The site considered here, on the ribosome hibernation promotion factor from Spirochaetota, poses a problem of mixed chemistry. A strand and a loop bearing tyrosines lie beside a helix on which acidic and basic side chains surround a leucine, so a binder has to cover nonpolar surface while accommodating charges of both signs. An 81-residue helical minibinder was edited against this site, and each variant was compared with the best design up to that point, called the working design. All structures and binding effects described here were inferred by computation, and none was observed experimentally.

The target sequence, which may represent one domain of the protein, was: MTVRGIRYNPSDETREFLDKKLQKLQFAEGYLHDLDIVMTRETEGQGFHLDAKLHFSWGTIKMVSYDCYELYEGIELLTDKIEATARKEKSKIKEH

The starting binder sequence was: SYLEEGREELREFERAARDFERARRRRGLPREFARLLQIAAAYIRNLRRAIEDEDSTEAEIRALRRIARRYRRRLEAILAQ

A model of the two together, with the target as the first chain:
Amino acid sequence: MTVRGIRYNPSDETREFLDKKLQKLQFAEGYLHDLDIVMTRETEGQGFHLDAKLHFSWGTIKMVSYDCYELYEGIELLTDKIEATARKEKSKIKEH
Amino acid sequence: SYLEEGREELREFERAARDFERARRRRGLPREFARLLQIAAAYIRNLRRAIEDEDSTEAEIRALRRIARRYRRRLEAILAQ
Repeated sequence: MTVRGIRYNPSDETREFLDKKLQKLQFAEGYLHDLDIVMTRETEGQGFHLDAKLHFSWGTIKMVSYDCYELYEGIELLTDKIEATARKEKSKIKEH
Repeated sequence: SYLEEGREELREFERAARDFERARRRRGLPREFARLLQIAAAYIRNLRRAIEDEDSTEAEIRALRRIARRYRRRLEAILAQ
């Protein structure tokens, strides 16, 4: 897993919050091969664009994103979507 | 259906944002209200994308609709003053 910023350097507090929220992904450790998160500060204003790239062990790549101004609210939305996406992709494999 | 509810909130939110921008220009509202409109625009984009994305869940769309409704009501309350 990687976490980086564009025009933004995530604080230790922000990284800890993200790590806490990502604990719910423990179920996917065996098949979510990589998780890349980018937090981009918007150039005009004070909002953020959040991206996540999920790389599954069977080769599928899924991308999710949100815009936000309240960063922690955006992180909650993002991590919930990551969890839902991982569960859905695992379910697809079991059906094949 | 949650998709129909999401689309209805999106329409209402877009309308409220347009009304707010018009009033902000006419009334000269404080800079903090320009920031509120920027936040609203971000959540309009989030809700629209989620409605259009086939991979979105009911839980996600309901969460975004709830957030959108909170900001829409805040815009409307300010306009009523």

In the starting model, the binder's second helix lay along target Tyr66, Asp67 and Tyr69. Its third helix covered target Tyr66 and Leu77 and formed salt bridges to Glu73 and Lys81, while the loop between these helices reached target Lys62, Lys81 and Lys88.

The first variant, T57S, removed a methyl group from binder Thr57, a loop residue that only grazed target Ala84. The predicted change in binding was a decrease. No reliable bound arrangement was obtained, and so marginal an original contact does not explain the loss. The starting design remained the working design.

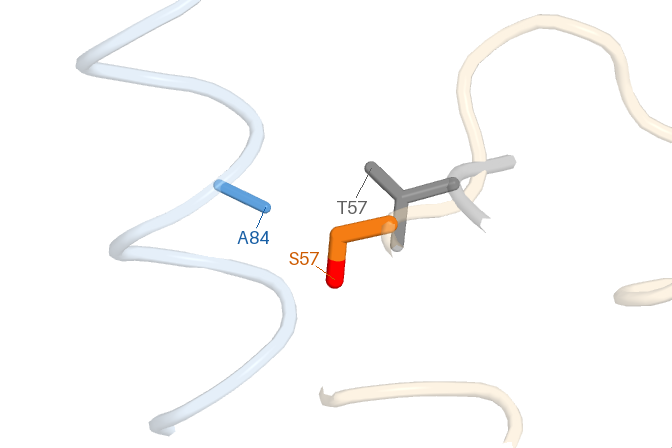
T57S is shown near target Ala84, with the old side chain in gray, the new one in orange and target residues in blue, as in all the close-ups. Here and below, any dashes link polar atoms that lie close in one sampled model; some don't hold up in repeat predictions, and the text doesn't count them.

E60D shortened Glu60, on the binder's third helix, which hydrogen-bonded to target Tyr66, formed a salt bridge with Lys81 and packed against both. With this edit, predicted binding went down, and it was not kept. The variant could not be placed on the target with confidence. Aspartate retains the charge but has less reach and is less favorable in a helix, either of which may have mattered.

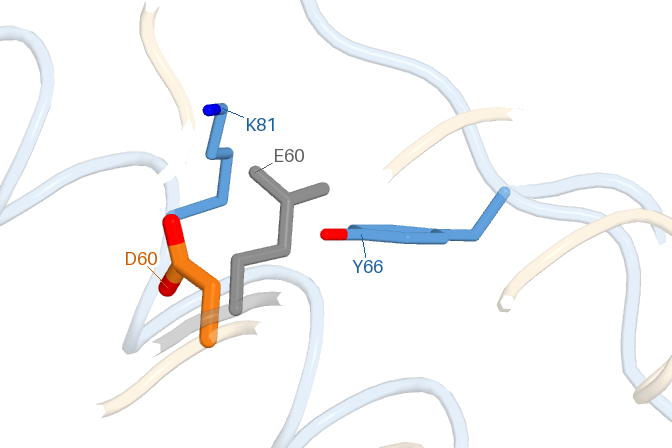
E60D is shown with target Tyr66 and Lys81.

E60H put an imidazole ring in place of the same carboxylate between target Tyr66 and Lys81. Compared with the working design, it was predicted to reduce affinity. The binding mode was again uncertain. A bulky, largely neutral ring may fit poorly where a flexible acid lay, and Glu60 was retained.

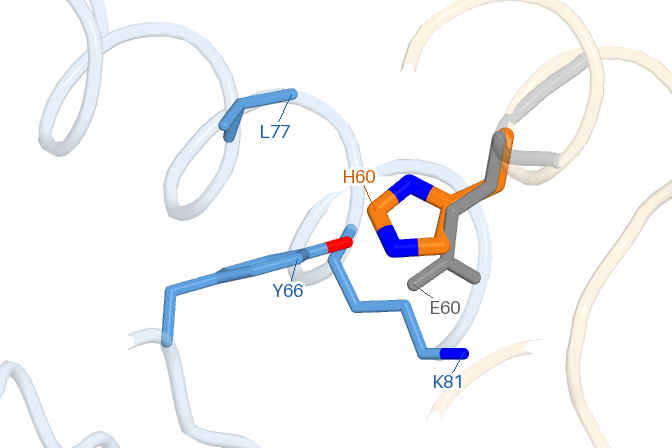
E60H, laid onto the earlier design's pose, is shown with target Tyr66, Leu77 and Lys81.

I39L+I67D altered binder Ile39, which rested on target Tyr69 from the second helix, and Ile67, which lay against target Glu73 and Leu77 from the third. The pair made for a worse binder in the model and was dropped. No dependable complex emerged. An aspartate beside a glutamate and a leucine would plausibly bring charge repulsion and lose nonpolar packing, although its effect was not separated from that of I39L.

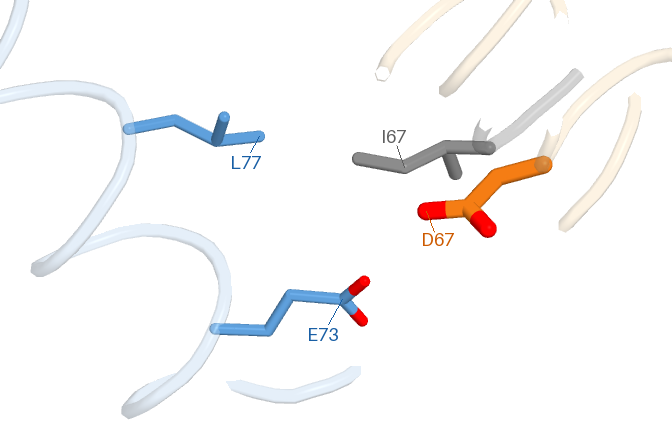
I67D is shown with target Glu73 and Leu77.

R45E+E60Q reversed the charge of binder Arg45, a second-helix residue paired with target Asp67, and neutralized Glu60, the partner of target Tyr66 and Lys81. The computed effect on binding was a decrease, and neither edit was kept. The model did not settle on a trustworthy placement. Each edit removed a complementary charge, and Glu45 may also have repelled Asp67, but the loss could not be assigned to either alone.

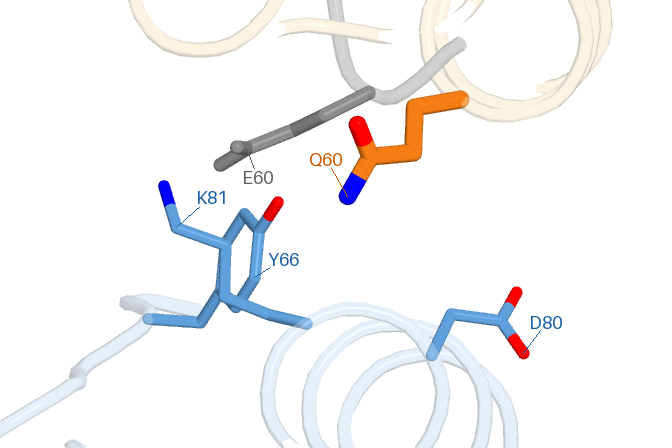
E60Q is shown with target Tyr66, Asp80 and Lys81.

N46Q+A63R lengthened binder Asn46, which packed on target Tyr66 from the second helix and hydrogen-bonded to the Asp67 backbone, and replaced third-helix Ala63, which had no stable target contact. Predicted binding went up, and this variant became the working design. Gln46 kept the backbone hydrogen bond and packed on both Tyr66 and Asp67. Arg63 lay against target Glu76 and Leu77 and formed salt bridges with Glu76 and Asp80. Elsewhere, binder Thr57 settled onto Ala84, while the Tyr43 hydrogen bond to target Glu73 and the Arg45 salt bridge to Asp67 were lost. Engagement of an unused acidic patch and closer packing along the strand could both have contributed, since the edits were not tested singly.

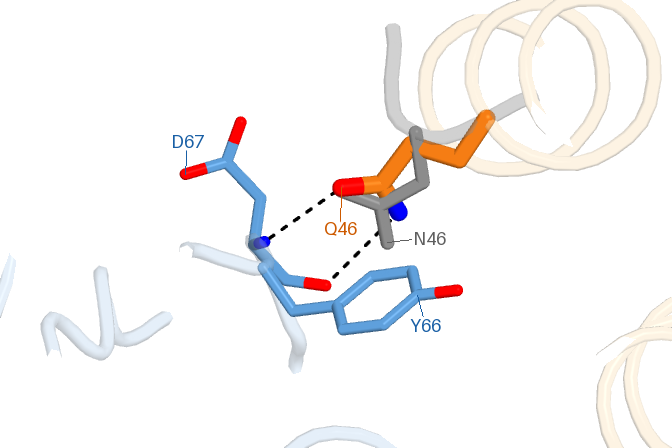
N46Q is shown with target Tyr66 and Asp67.

G6A+Q38E changed Gly6 in the binder's first helix and Gln38 in its second, neither of which touched the target consistently. The pair was predicted to weaken affinity relative to the working design and was discarded. The new residues also stayed off the target, although binder Arg35 gained contact with the target's own Gln46, and binder Tyr71 with target Tyr69. These contacts did not account for the decline.

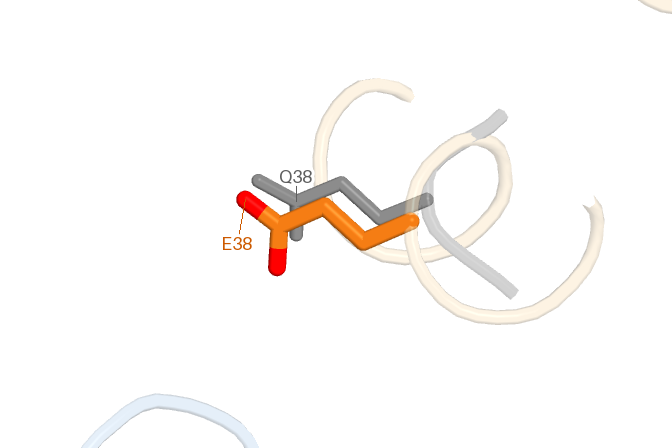
Q38E is shown, with no target residue close enough to be drawn.

E9F+A34E likewise changed positions without lasting target contacts, Glu9 in the binder's first helix and Ala34 in its second. The result was an essentially unchanged binder in the prediction, and the working design stood. Neither new side chain engaged the target, which probably explains the tolerance, even though binder Thr57 lost its packing on Ala84 and Leu64 its packing on Tyr66.

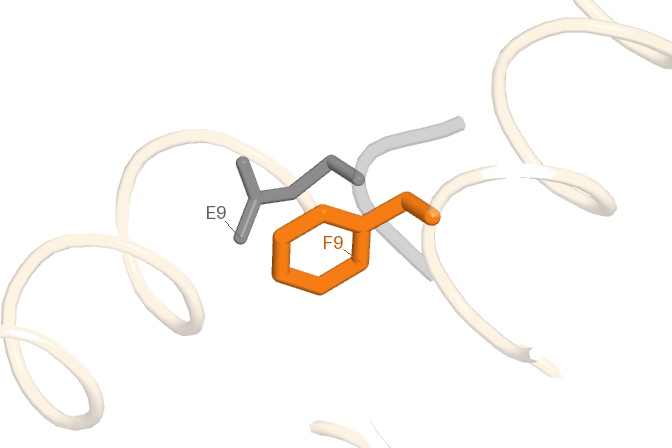
E9F is shown, with no target residue near enough to appear.

Y43I replaced binder Tyr43, on the second helix, which at this stage only brushed target Asp67, Cys68, Tyr69, Glu73 and Leu77. The modelled change in binding was a decrease, so the tyrosine stayed. Ile43 made no persistent contact. Binder Ala42 and Arg45 engaged target Asp67 and Tyr71 met Tyr69, but Thr57 and Leu64 lost their packing on Ala84 and Tyr66, respectively. The shorter, branched side chain probably could not span the space between the target's loop and helix as the ring did.

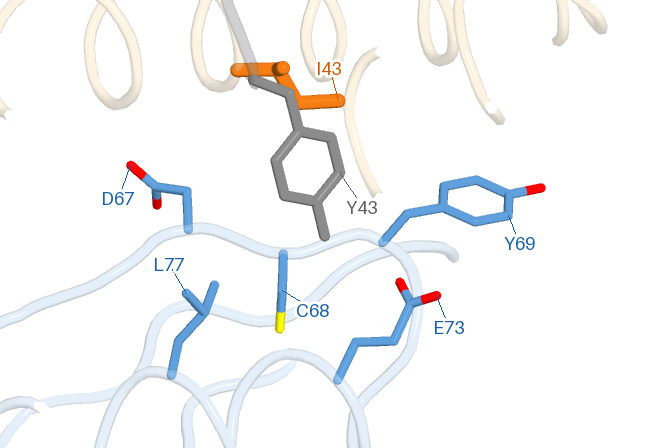
Y43I is shown with target Asp67, Cys68, Tyr69, Glu73 and Leu77.

T57M placed a long, flexible side chain at binder Thr57, which now packed on target Ala84. Predicted binding rose, and the edit was carried forward. Met57 kept the Ala84 contact and extended to target Arg87, while binder Tyr71 gained packing on Tyr69. The added surface may have helped, but so might the removal of a β-branched residue from the loop.

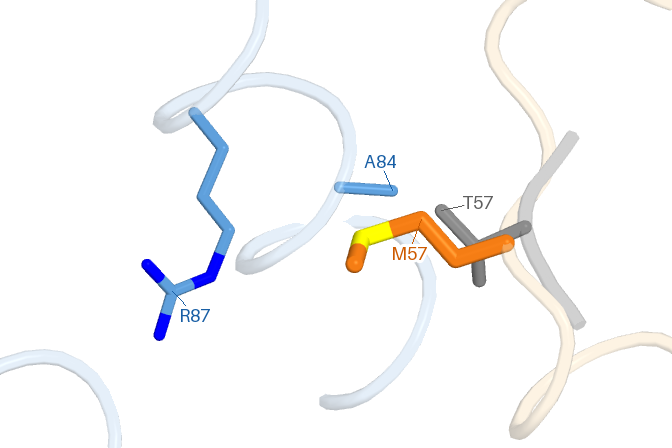
T57M is shown with target Ala84 and Arg87.

Y43M addressed binder Tyr43, which in the updated working design packed on target Cys68 and hydrogen-bonded to Glu73 and the Tyr69 backbone. This edit was predicted to reduce affinity greatly and was rejected. No credible bound pose was found. Methionine, like isoleucine, lacks both the flat ring and the hydroxyl, suggesting that nonpolar bulk alone was insufficient here.

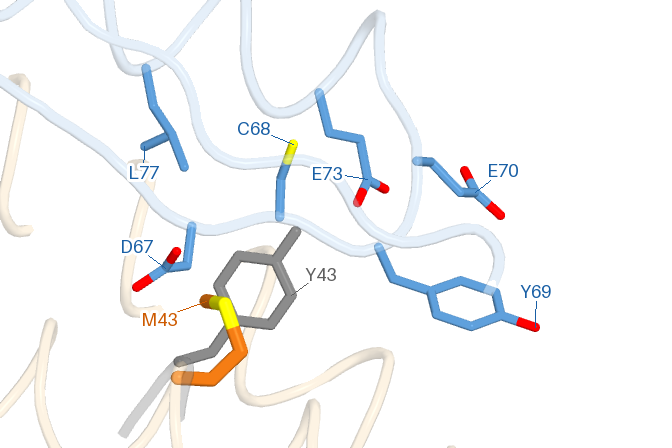
Y43M is shown with target Asp67, Cys68, Tyr69, Glu70, Glu73 and Leu77.

M57S cut back the binder loop residue that lay on target Ala84 and Arg87. It made for a better binder in the model and entered the working design. Ser57 only skimmed target Asp80 and Ala84, so contacts did not explain the gain, and the methionine's packing was evidently dispensable. Serine at this position had fared worse than threonine in the starting design. The preference therefore seemed to depend on context, perhaps on how the loop sat once Gln46 and Arg63 were present.

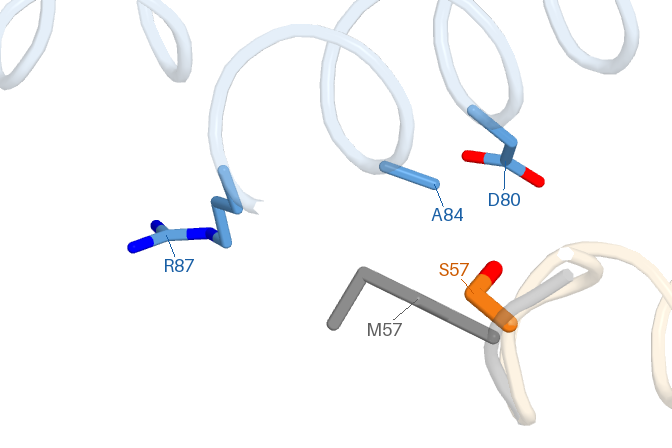
M57S is shown with target Asp80, Ala84 and Arg87.

I39A reduced binder Ile39, which packed on target Tyr69, to a methyl side chain. The predicted change in binding was a large increase, and the edit was adopted. Ala39 still touched Tyr69, binder Leu36 joined it there, and Tyr43 gained packing and a hydrogen bond with target Glu73. Binder Glu60 lost its packing on Tyr66 and its salt bridge to Lys81. The smaller residue probably allowed the second helix to seat more closely around Tyr69, an opportunity that leucine would not have offered.

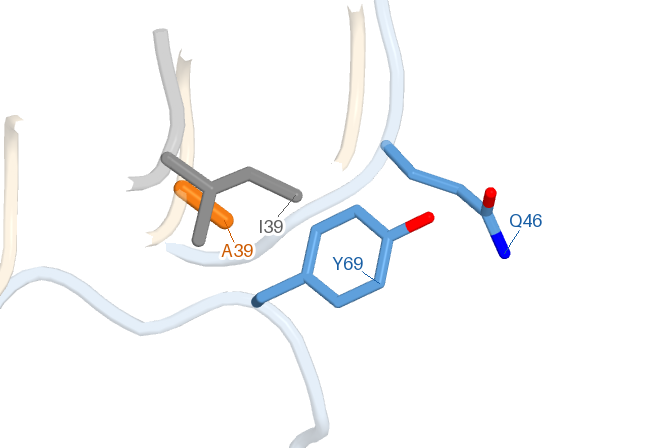
I39A is shown with target Gln46 and Tyr69.

E60A truncated binder Glu60, which now hydrogen-bonded to target Tyr66 and packed on Asp80 and Lys81. Expected binding went down, and the edit was set aside. Ala60 made only glancing contact with target Tyr66, Leu77 and Asp80, and binder Gln46 lost its packing on Tyr66. Removing all polar character may have left this partly charged surface poorly matched.

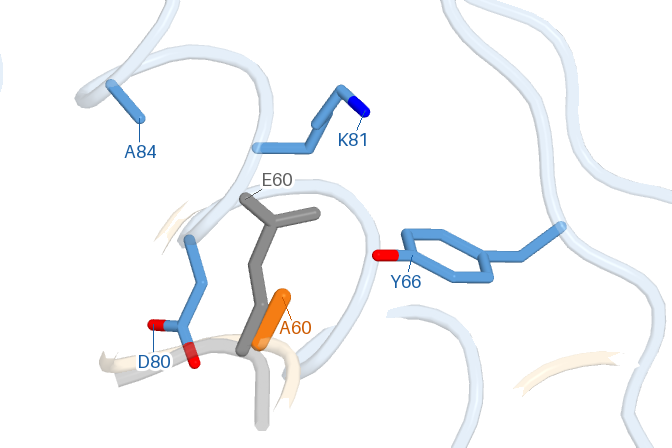
E60A is shown with target Tyr66, Asp80, Lys81 and Ala84.

Q46Y introduced an aromatic ring at binder Gln46, which packed on target Tyr66 and Asp67 and hydrogen-bonded to the Asp67 backbone. Compared with the working design, it was predicted to lower affinity sharply and was not retained. Tyr46 kept only the packing on Asp67. Binder Tyr43 also lost its packing on Glu73, and Glu60 its packing on Asp80. Asparagine and glutamine had both offered an amide to the target backbone, whereas the ring apparently could not replace that bond and may have displaced the binder.

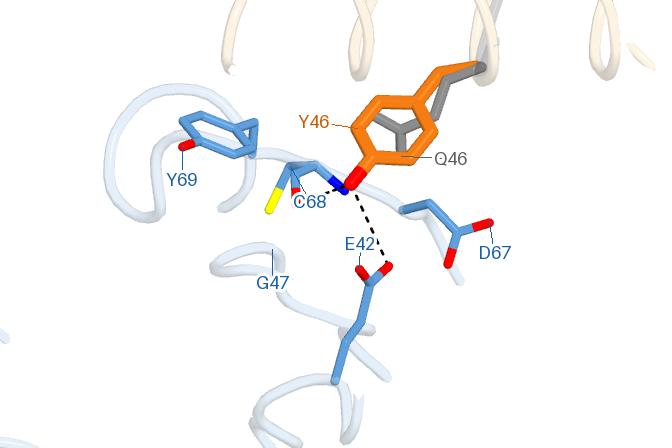
Q46Y, with the old binder laid onto the new pose, is shown with target Glu42, Gly47, Asp67, Cys68 and Tyr69.

E60S substituted a small hydroxyl side chain for binder Glu60, the residue bonded to target Tyr66 and lying on Asp80 and Lys81. Against the target, it made for about the same binder in the prediction, and Glu60 was kept. Ser60 was only loosely in contact with target Tyr66, Leu77, Asp80 and Lys81, and binder Gln46 again lost its packing on Tyr66. The contacts thus did not explain why serine was tolerated when alanine was not. A hydrated hydroxyl may suit the polar surroundings, and neither the charge nor the Tyr66 hydrogen bond appeared essential in this background.

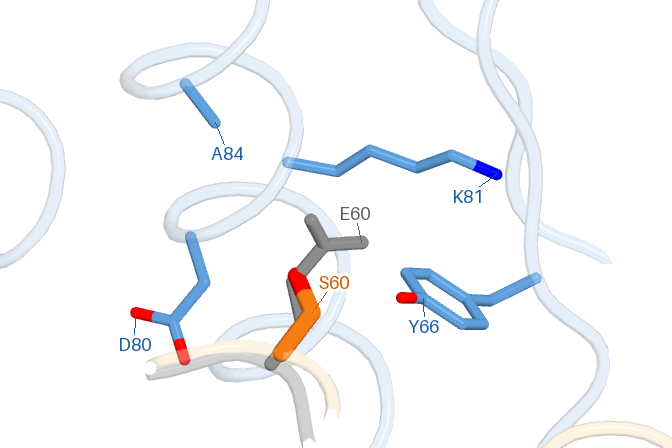
E60S is shown with target Tyr66, Asp80, Lys81 and Ala84.

The best design overall carried I39A+N46Q+T57S+A63R, with Ser57 reached by way of methionine. It was predicted to bind far better than the starting design, and its interface was modelled with confidence.

The final binder sequence was: SYLEEGREELREFERAARDFERARRRRGLPREFARLLQAAAAYIRQLRRAIEDEDSSEAEIRRLRRIARRYRRRLEAILAQ

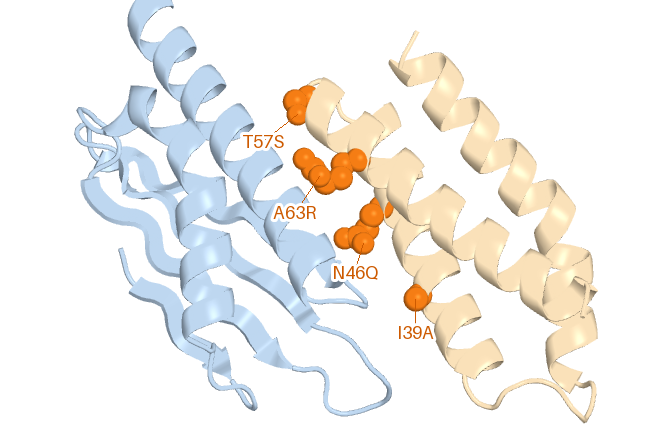
The whole final complex is shown with the target in pale blue, the binder in pale orange and the side chains that differ from the start as orange spheres.

On the binder's second helix, the predictions favored a small residue at position 39, with Leu36 alongside, against target Tyr69. They favored tyrosine at position 43, packed among target Cys68, Tyr69, Glu73 and Leu77 and hydrogen-bonded to Glu73 and the Tyr69 backbone, and an amide at position 46 for the Asp67 backbone. On the third helix, the favored design used nonpolar Leu64 and Ile67 to cover target Leu77, Arg70 and Tyr71 to bond with Glu73, and Arg63 to pair with Glu76 and Asp80 despite the nearby positive charge of target Lys24. Position 60 accepted glutamate or, in the final background, serine. In the binder's loop, Asp55 paired with target Lys88, and serine was preferred at position 57 only in the edited design.

The predictions argued against aliphatic replacements for Tyr43, a bulky ring at position 46, and aspartate, histidine or alanine at position 60. With less certainty, because these edits came in pairs, they also disfavored acids at positions 45 and 67, which face the target's own Asp67 and Glu73.